Reshaping a nanobody against a PRD domain-containing protein

An arginine stood out on the target, a PRD domain-containing protein, offering a positive charge on a helix beside a stretch of leucine, phenylalanine and methionine side chains. The starting binder, a nanobody of 121 residues, met that charge with a glutamate. All structures and outcomes described here were computed, with each design judged at its predicted interface, and none was measured.

Target sequence: MRRTVMDDQLALRIQLFREGGQVKPEVADFVAAELAALEAEGHLVTEATAAMLTSHLMMAVGRLLNGEPIEQFLTDDQVAAELADHPEAVVRARAVAARAERELGAALPESEINFLGMHLAVLARHSPPAATS

Starting nanobody sequence: QVQLQESGGGLVQAGGSLRLSCAASRSDFITYEDNWYRQPPGMQRELVATIAGNDFTLYADSVKGRFTISRDRARNTVYLQMNSLKPEDTGVYYCNADMHTPESLMPQQYWGQGTQVTVSS

A model of the two together, with the target as the first chain:
Amino acid sequence: MRRTVMDDQLALRIQLFREGGQVKPEVADFVAAELAALEAEGHLVTEATAAMLTSHLMMAVGRLLNGEPIEQFLTDDQVAAELADHPEAVVRARAVAARAERELGAALPESEINFLGMHLAVLARHSPPAATS
Amino acid sequence: QVQLQESGGGLVQAGGSLRLSCAASRSDFITYEDNWYRQPPGMQRELVATIAGNDFTLYADSVKGRFTISRDRARNTVYLQMNSLKPEDTGVYYCNADMHTPESLMPQQYWGQGTQVTVSS
């Protein structure tokens, strides 16, 4: 089992969002748990690799719980096309979204799930290389 | 692609002020977040300040109240105003942006080259 202690800088980012009033504690806890799960799966989860994934997920869930969801981005068709090459990231994004709905009542719109998928694809690219594919 | 160019670093006495600038080479990107990091001598790089796309700002506790991050969208520039500087603020300061261009929607991080800030007591 590899180390499971969250990167100090990434943990600080979450703490600052919570203490700054941008996200509720339950959203911060949810995001921290999701990052820990990604690290347990073998991803490299640090400030360098996951700062934007962390901020995006906190803000997306926070916007939704505040009644201010972003339902559609101008680039949604292009995002879907780019995600076609990253099926594992899409699967992970939908799993995260399903947990957000169950645990927080946050039913993320498709556009936010797709952008989460983009950030997860970036995370996978920065993680330790797998055996030959 | 996007290039980030830092300026404004230098040598300053404790208690003094500096303003760092980070200019982007294009105006047609979509920014998710702009950050300032610093690397003190012999230490790992650390987050100093963040400004999100909705202009929400965050600061490390060590700089809160003394540093201000801001953005000028017309000039494609992010600033770090540093007041009441202390010797502990010495380090190389890097700007960082997570963004994409119209050509590709995959988010990418862009880094400046770093600018030295030295605070003498």

Residues are numbered sequentially along each chain, not by an antibody scheme. The arginine was the target's R13, and its salt bridge partner was E33 in the binder's CDR1 loop. Nearby, the binder's Y32 rested on the target's F115. CDR2 covered the target's L16, F17 and Q22, while CDR3 lay across its E82, M118, H119 and V122. Every replacement was made in the binder, and each candidate was built from and compared with the current lead, initially the starting design.

The first candidate changed Y to T at position 59, in CDR2, where the tyrosine only grazed the target's L16. Predicted binding was essentially unchanged, so the starting design stayed. Threonine grazed L16 too, suggesting that the aromatic ring had contributed little.

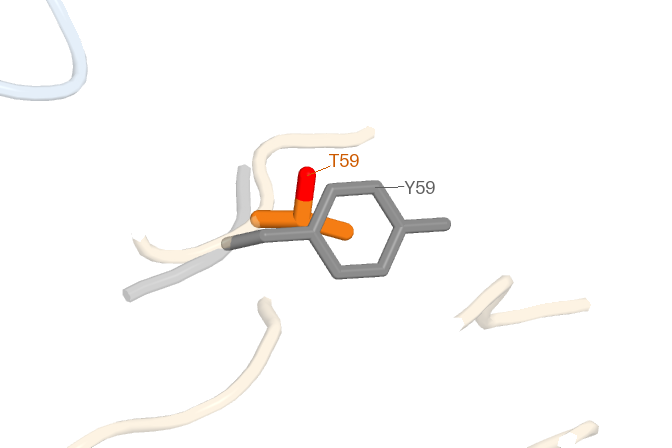
Y to T at position 59, with the old side chain gray and the new one orange; target residues, blue in these close-ups, are too distant to be drawn here. Each close-up shows one of several predicted models, with close polar atoms joined by dashes; the text counts only contacts that most of the models share.

Next came P to A at position 107, a CDR3 proline that sat against the target's M118, H119 and V122. Predicted binding was reduced, and the replacement was dropped. The alanine variant could not be placed reliably on the target, leaving its contacts unknown. Proline offers both a nonpolar ring and a constrained backbone, and either may have been missed.

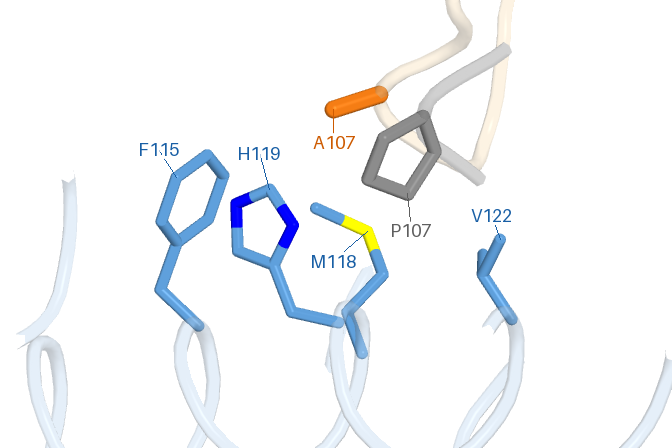
P to A at position 107, with the target's F115, M118, H119 and V122.

The neighboring CDR3 residue was then changed, Q to E at position 108. The glutamine had made no consistent contact with the target. This improved predicted binding, and the candidate became the current lead. Glutamate formed a salt bridge with the target's R125. Because the two side chains are nearly identical in shape, the added negative charge was the likely source of the gain.

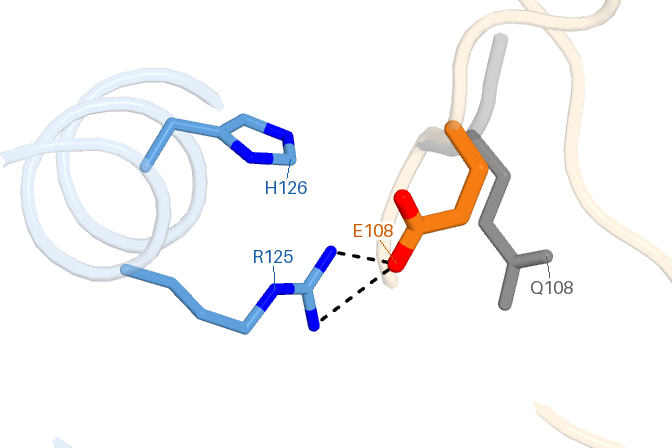
Q to E at position 108, with the target's R125 and H126.

One candidate combined A to L at position 52, in CDR2, with M to L at position 106, in CDR3. The alanine had no lasting target contact, and the methionine lay against the target's M118 and A121. Predicted binding improved, and both leucines were carried forward. The binder's L52 reached the target's F17 and M59, while L106 touched E82, H86 and V122 as well as M118 and A121. Elsewhere, the binder's N35 gained a hydrogen bond to R13 and its H100 met the target's L74, although L105 lost contact with V79 and a backbone hydrogen bond to E82. Fuller coverage of nonpolar surface plausibly helped, but neither leucine could be credited alone.

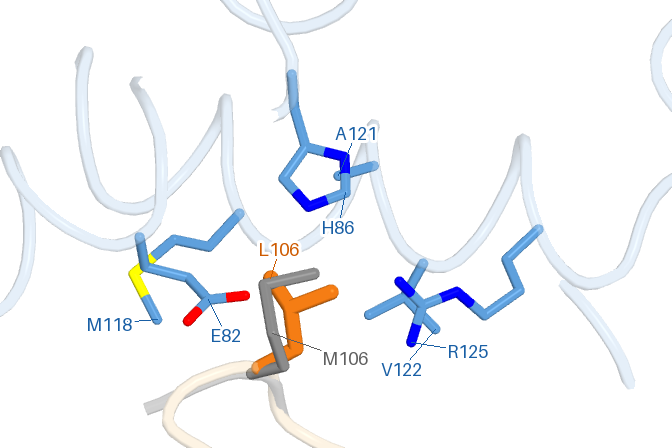
M to L at position 106, with the target's E82, H86, M118, A121, V122 and R125.

In CDR1, Y to I at position 32 replaced a ring that by then lay against the target's F73 and F115. The result was reduced predicted binding, and tyrosine stayed. Isoleucine touched the target's H119 instead of either phenylalanine. The binder's D98 also lost a hydrogen bond to H119, and its L106 slipped off A121. A short, branched side chain probably could not span the aromatic patch as the flat ring had.

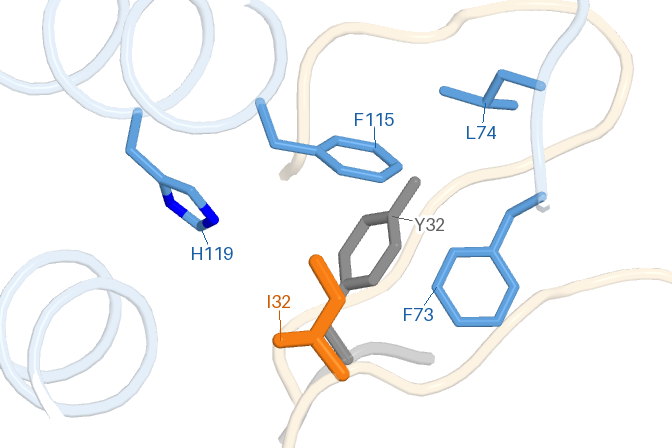
Y to I at position 32, with the target's F73, L74, F115 and H119.

Another candidate carried L to Y at position 106, where leucine nestled among the target's E82, H86, M118, A121 and V122. Predicted binding fell, so leucine was retained. Tyrosine hydrogen-bonded to E82 and still lay against E82, M118 and V122, but it gave up H86 and A121, and the bond between the binder's D98 and H119 disappeared. The new hydrogen bond apparently did not make up for a poorer fit.

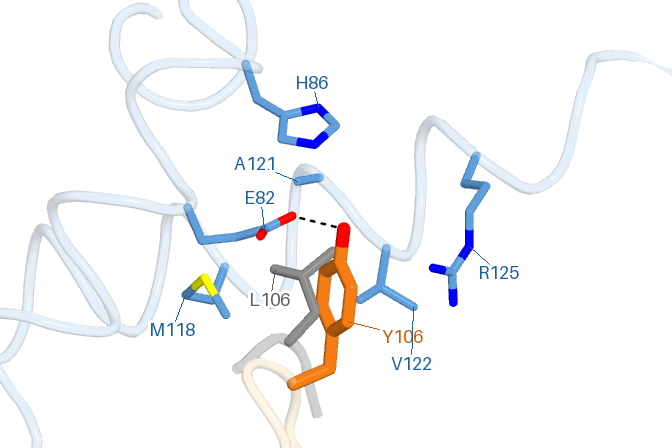
L to Y at position 106, with the target's E82, H86, M118, A121, V122 and R125.

D to I at position 98 altered the CDR3 aspartate that touched the target's M52 and hydrogen-bonded to its H119. Predicted binding was sharply reduced, and the lead stood. Isoleucine kept the M52 contact without the hydrogen bond. Around it the interface shifted: the binder's E33 and Q109 left M52, its P107 moved onto that methionine, and its L106 lost A121. The bulkier, branched side chain may have crowded its neighbors, even though its nonpolar chemistry suited a methionine.

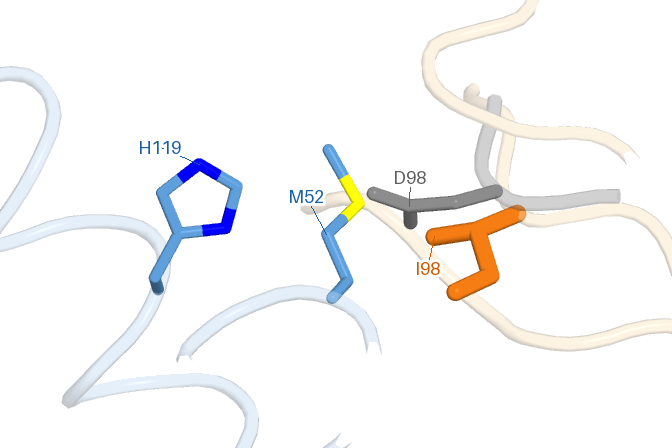
D to I at position 98, with the target's M52 and H119.

The CDR2 tyrosine at the fringe of the target's L16 was varied again, with Y to H at position 59. There was no appreciable change in predicted binding, and the replacement was not adopted. Histidine made the same faint contact, as threonine had, so the target seemed largely indifferent to which of these side chains stood there.

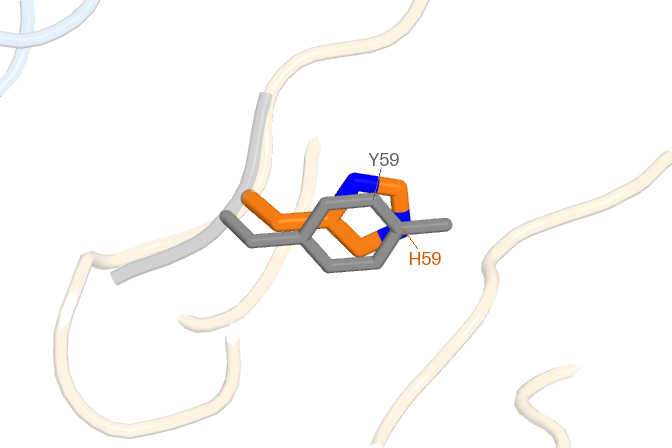
Y to H at position 59, with no target residue near enough to be drawn.

T to H at position 50 was paired with L to E at position 106. The CDR2 threonine only brushed the target's R13, while the leucine filled its place between the target's E82 and M118. The pair greatly reduced predicted binding and was discarded. No dependable binding geometry emerged, so any explanation was tentative. Glutamate would have put a negative charge near E82 and nonpolar surface, and histidine might have crowded R13.

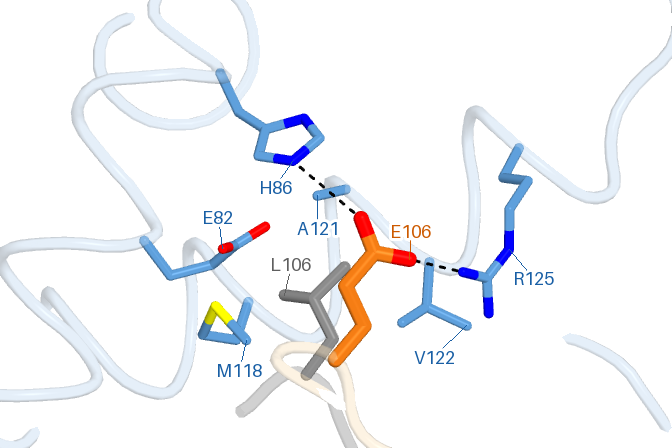
L to E at position 106, with the target's E82, H86, M118, A121, V122 and R125.

A candidate confined to CDR3 joined L to I at position 106 with E to Y at position 108. The leucine contacted the target's E82, H86, M118, A121 and V122, and the glutamate paired with its R125. Predicted binding dropped steeply, and neither replacement was kept. Isoleucine held only E82 and H86, tyrosine found no stable partner, and the binder's D98 lost its bond to H119. Losing the salt bridge and losing nonpolar contact probably both mattered, in unknown proportions.

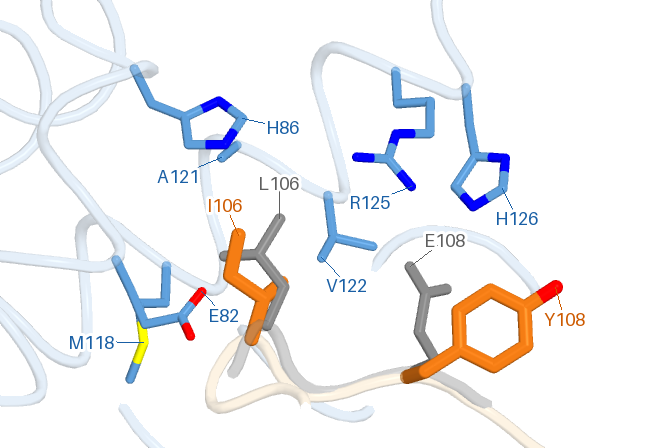
L to I at position 106 and E to Y at position 108, with the target's E82, H86, M118, A121, V122, R125 and H126.

G to R at position 53 came together with P to D at position 107. The CDR2 glycine lay just within reach of the target's E71, and the proline rested on its M118, H119 and V122. Predicted binding was reduced, leaving the lead in place. Arginine merely skimmed E71 despite their opposite charges, and aspartate made no sustained contact. The binder's D98 and L106 also lost H119 and A121, respectively. Given the earlier alanine result, removal of the proline was a reasonable suspect, though arginine may have contributed.

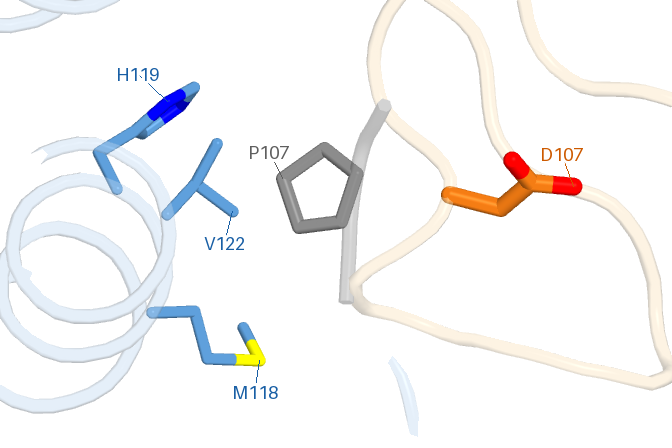
P to D at position 107, with the target's M118, H119 and V122.

The same glycine, hardly in contact with the target's E71, was then replaced alone, G to P at position 53. Predicted binding was improved, and this design took over as the current lead. Proline settled against the target's F73, although the binder's L106 lost touch with H86 and A121. The ring likely supplied a useful nonpolar contact and may also have stiffened CDR2 in a suitable shape.

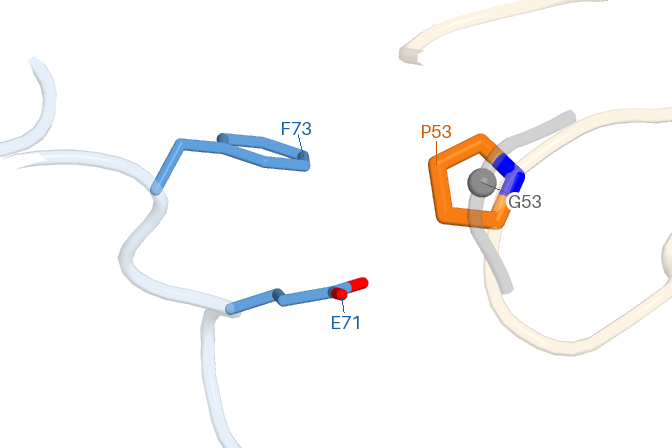
G to P at position 53, with the target's E71 and F73.

N to S at position 54 accompanied L to R at position 106. The CDR2 asparagine lightly touched the target's M59 and R63, and the leucine now lay against its E82, M118 and V122. A large reduction in predicted binding followed, and both were set aside. Serine remained marginal near R63. Arginine formed a salt bridge with E82 but lost the leucine's packing and approached the target's positively charged R125, while the binder's D98 again lost its bond to H119. Repulsion and lost packing could explain the result, but the serine's share was not isolated.

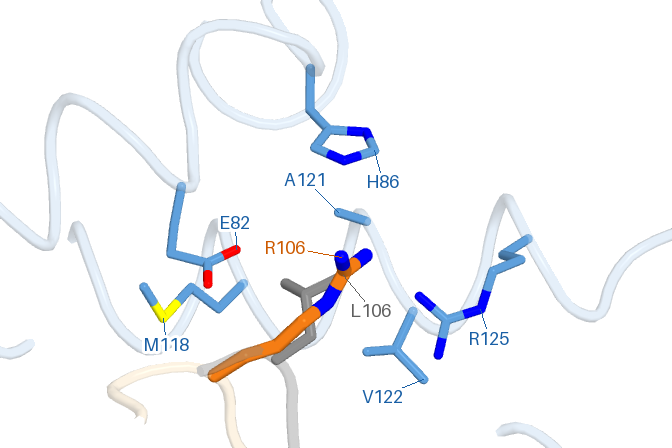
L to R at position 106, with the target's E82, H86, M118, A121, V122 and R125.

E to D at position 33 shortened the CDR1 side chain that paired with the target's R13, touched M52 and hydrogen-bonded to S55. Predicted binding was greatly reduced, so glutamate remained. Aspartate preserved the M52 and S55 contacts but not the salt bridge. The binder's T50 picked up a hydrogen bond to R13, while its F56 lost F17 and its Q109 lost M52. The charge was the same, so the missing methylene group had probably left the carboxylate short of the arginine.

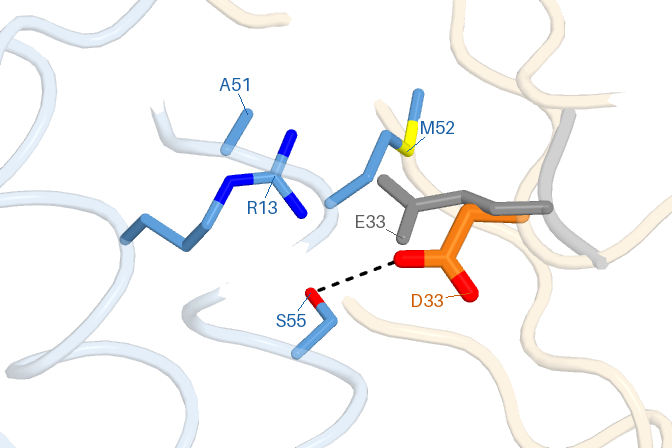
E to D at position 33, with the target's R13, A51, M52 and S55.

Y to G at position 59 removed the side chain from the residue bordering the target's L16. This cut predicted binding substantially, and tyrosine was kept. Glycine still grazed L16, so the local contact did not explain the loss. However, the binder's N35 lost its hydrogen bond to R13, and its F56 left F17. Since threonine and histidine had been tolerated, glycine's flexibility may have loosened the backbone supporting CDR2.

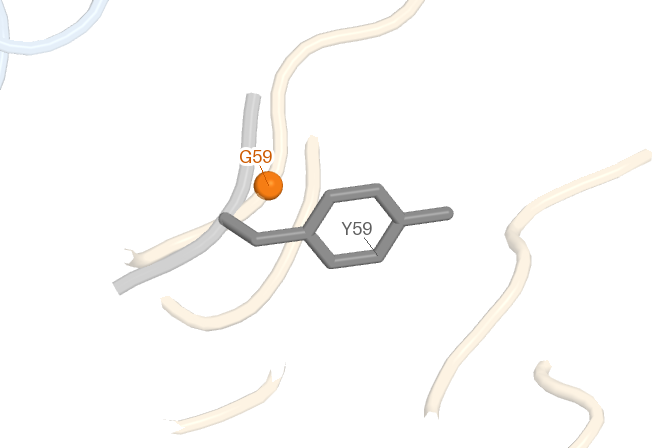
Y to G at position 59, with no target residue close enough to appear.

D to A at position 98 returned to the aspartate that lay on the target's M52 and hydrogen-bonded to its H119. Predicted binding improved, making this the current lead. Alanine retained M52 without the hydrogen bond, and the binder's E108 gained contact with the target's V122 and a hydrogen bond to H126. Isoleucine had removed the same charge and bond with the opposite result, which pointed to size and shape. A small side chain may have let CDR3 settle more closely.

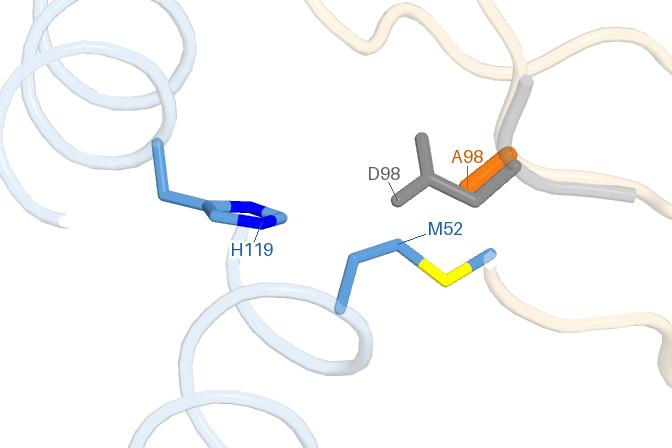
D to A at position 98, with the target's M52 and H119.

N to E at position 54 changed a CDR2 asparagine that now made only glancing contact with the target's R63 and E71. Predicted binding was reduced, and asparagine stayed. Glutamate did form a salt bridge with R63, so the contacts alone did not account for the outcome. The cost of stripping water from the charges, or the nearness of E71, may have outweighed the pairing.

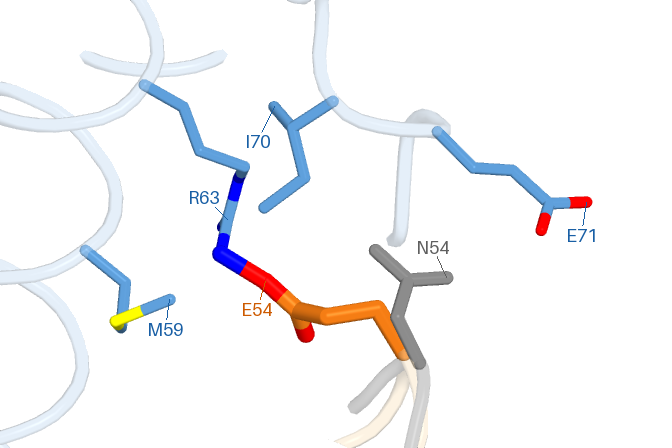
N to E at position 54, with the target's M59, R63, I70 and E71.

The best design overall was the lead obtained with alanine at position 98. It carried A to L at position 52, G to P at position 53, D to A at position 98, M to L at position 106 and Q to E at position 108. Its predicted binding was greatly improved over the start, and its interface was modelled with confidence.

Final nanobody sequence: QVQLQESGGGLVQAGGSLRLSCAASRSDFITYEDNWYRQPPGMQRELVATILPNDFTLYADSVKGRFTISRDRARNTVYLQMNSLKPEDTGVYYCNAAMHTPESLLPEQYWGQGTQVTVSS

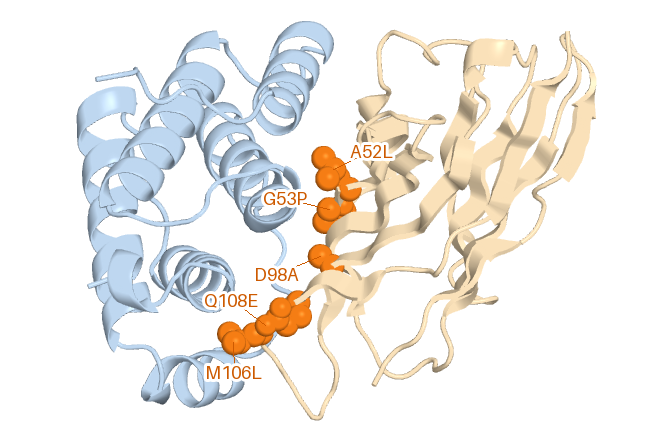
The whole final complex, with the target pale blue, the binder pale orange and the side chains that differ from the start as orange spheres.

Against this target, the predictions favored glutamates at binder positions 33 and 108, long enough to reach the target's R13 and R125. Between these charges they favored close nonpolar packing: the binder's Y32 on F73 and F115, P53 on F73, and P107 on M118, H119 and V122. Leucines at binder positions 52 and 106, introduced together, covered the target's F17 and M59 and its E82, H86 and M118, respectively. Position 98 did best with a small alanine against the target's M52.

The predictions disfavored shortening the binder's E33, replacing the rings at positions 32 and 107, and placing branched bulk at 98 or glycine at the otherwise tolerant 59. Tyrosine at 106 was also disfavored, as was every combination with isoleucine or a charge there. A new salt bridge or hydrogen bond did not by itself guarantee better predicted binding, particularly where it displaced packing or lay near a like charge.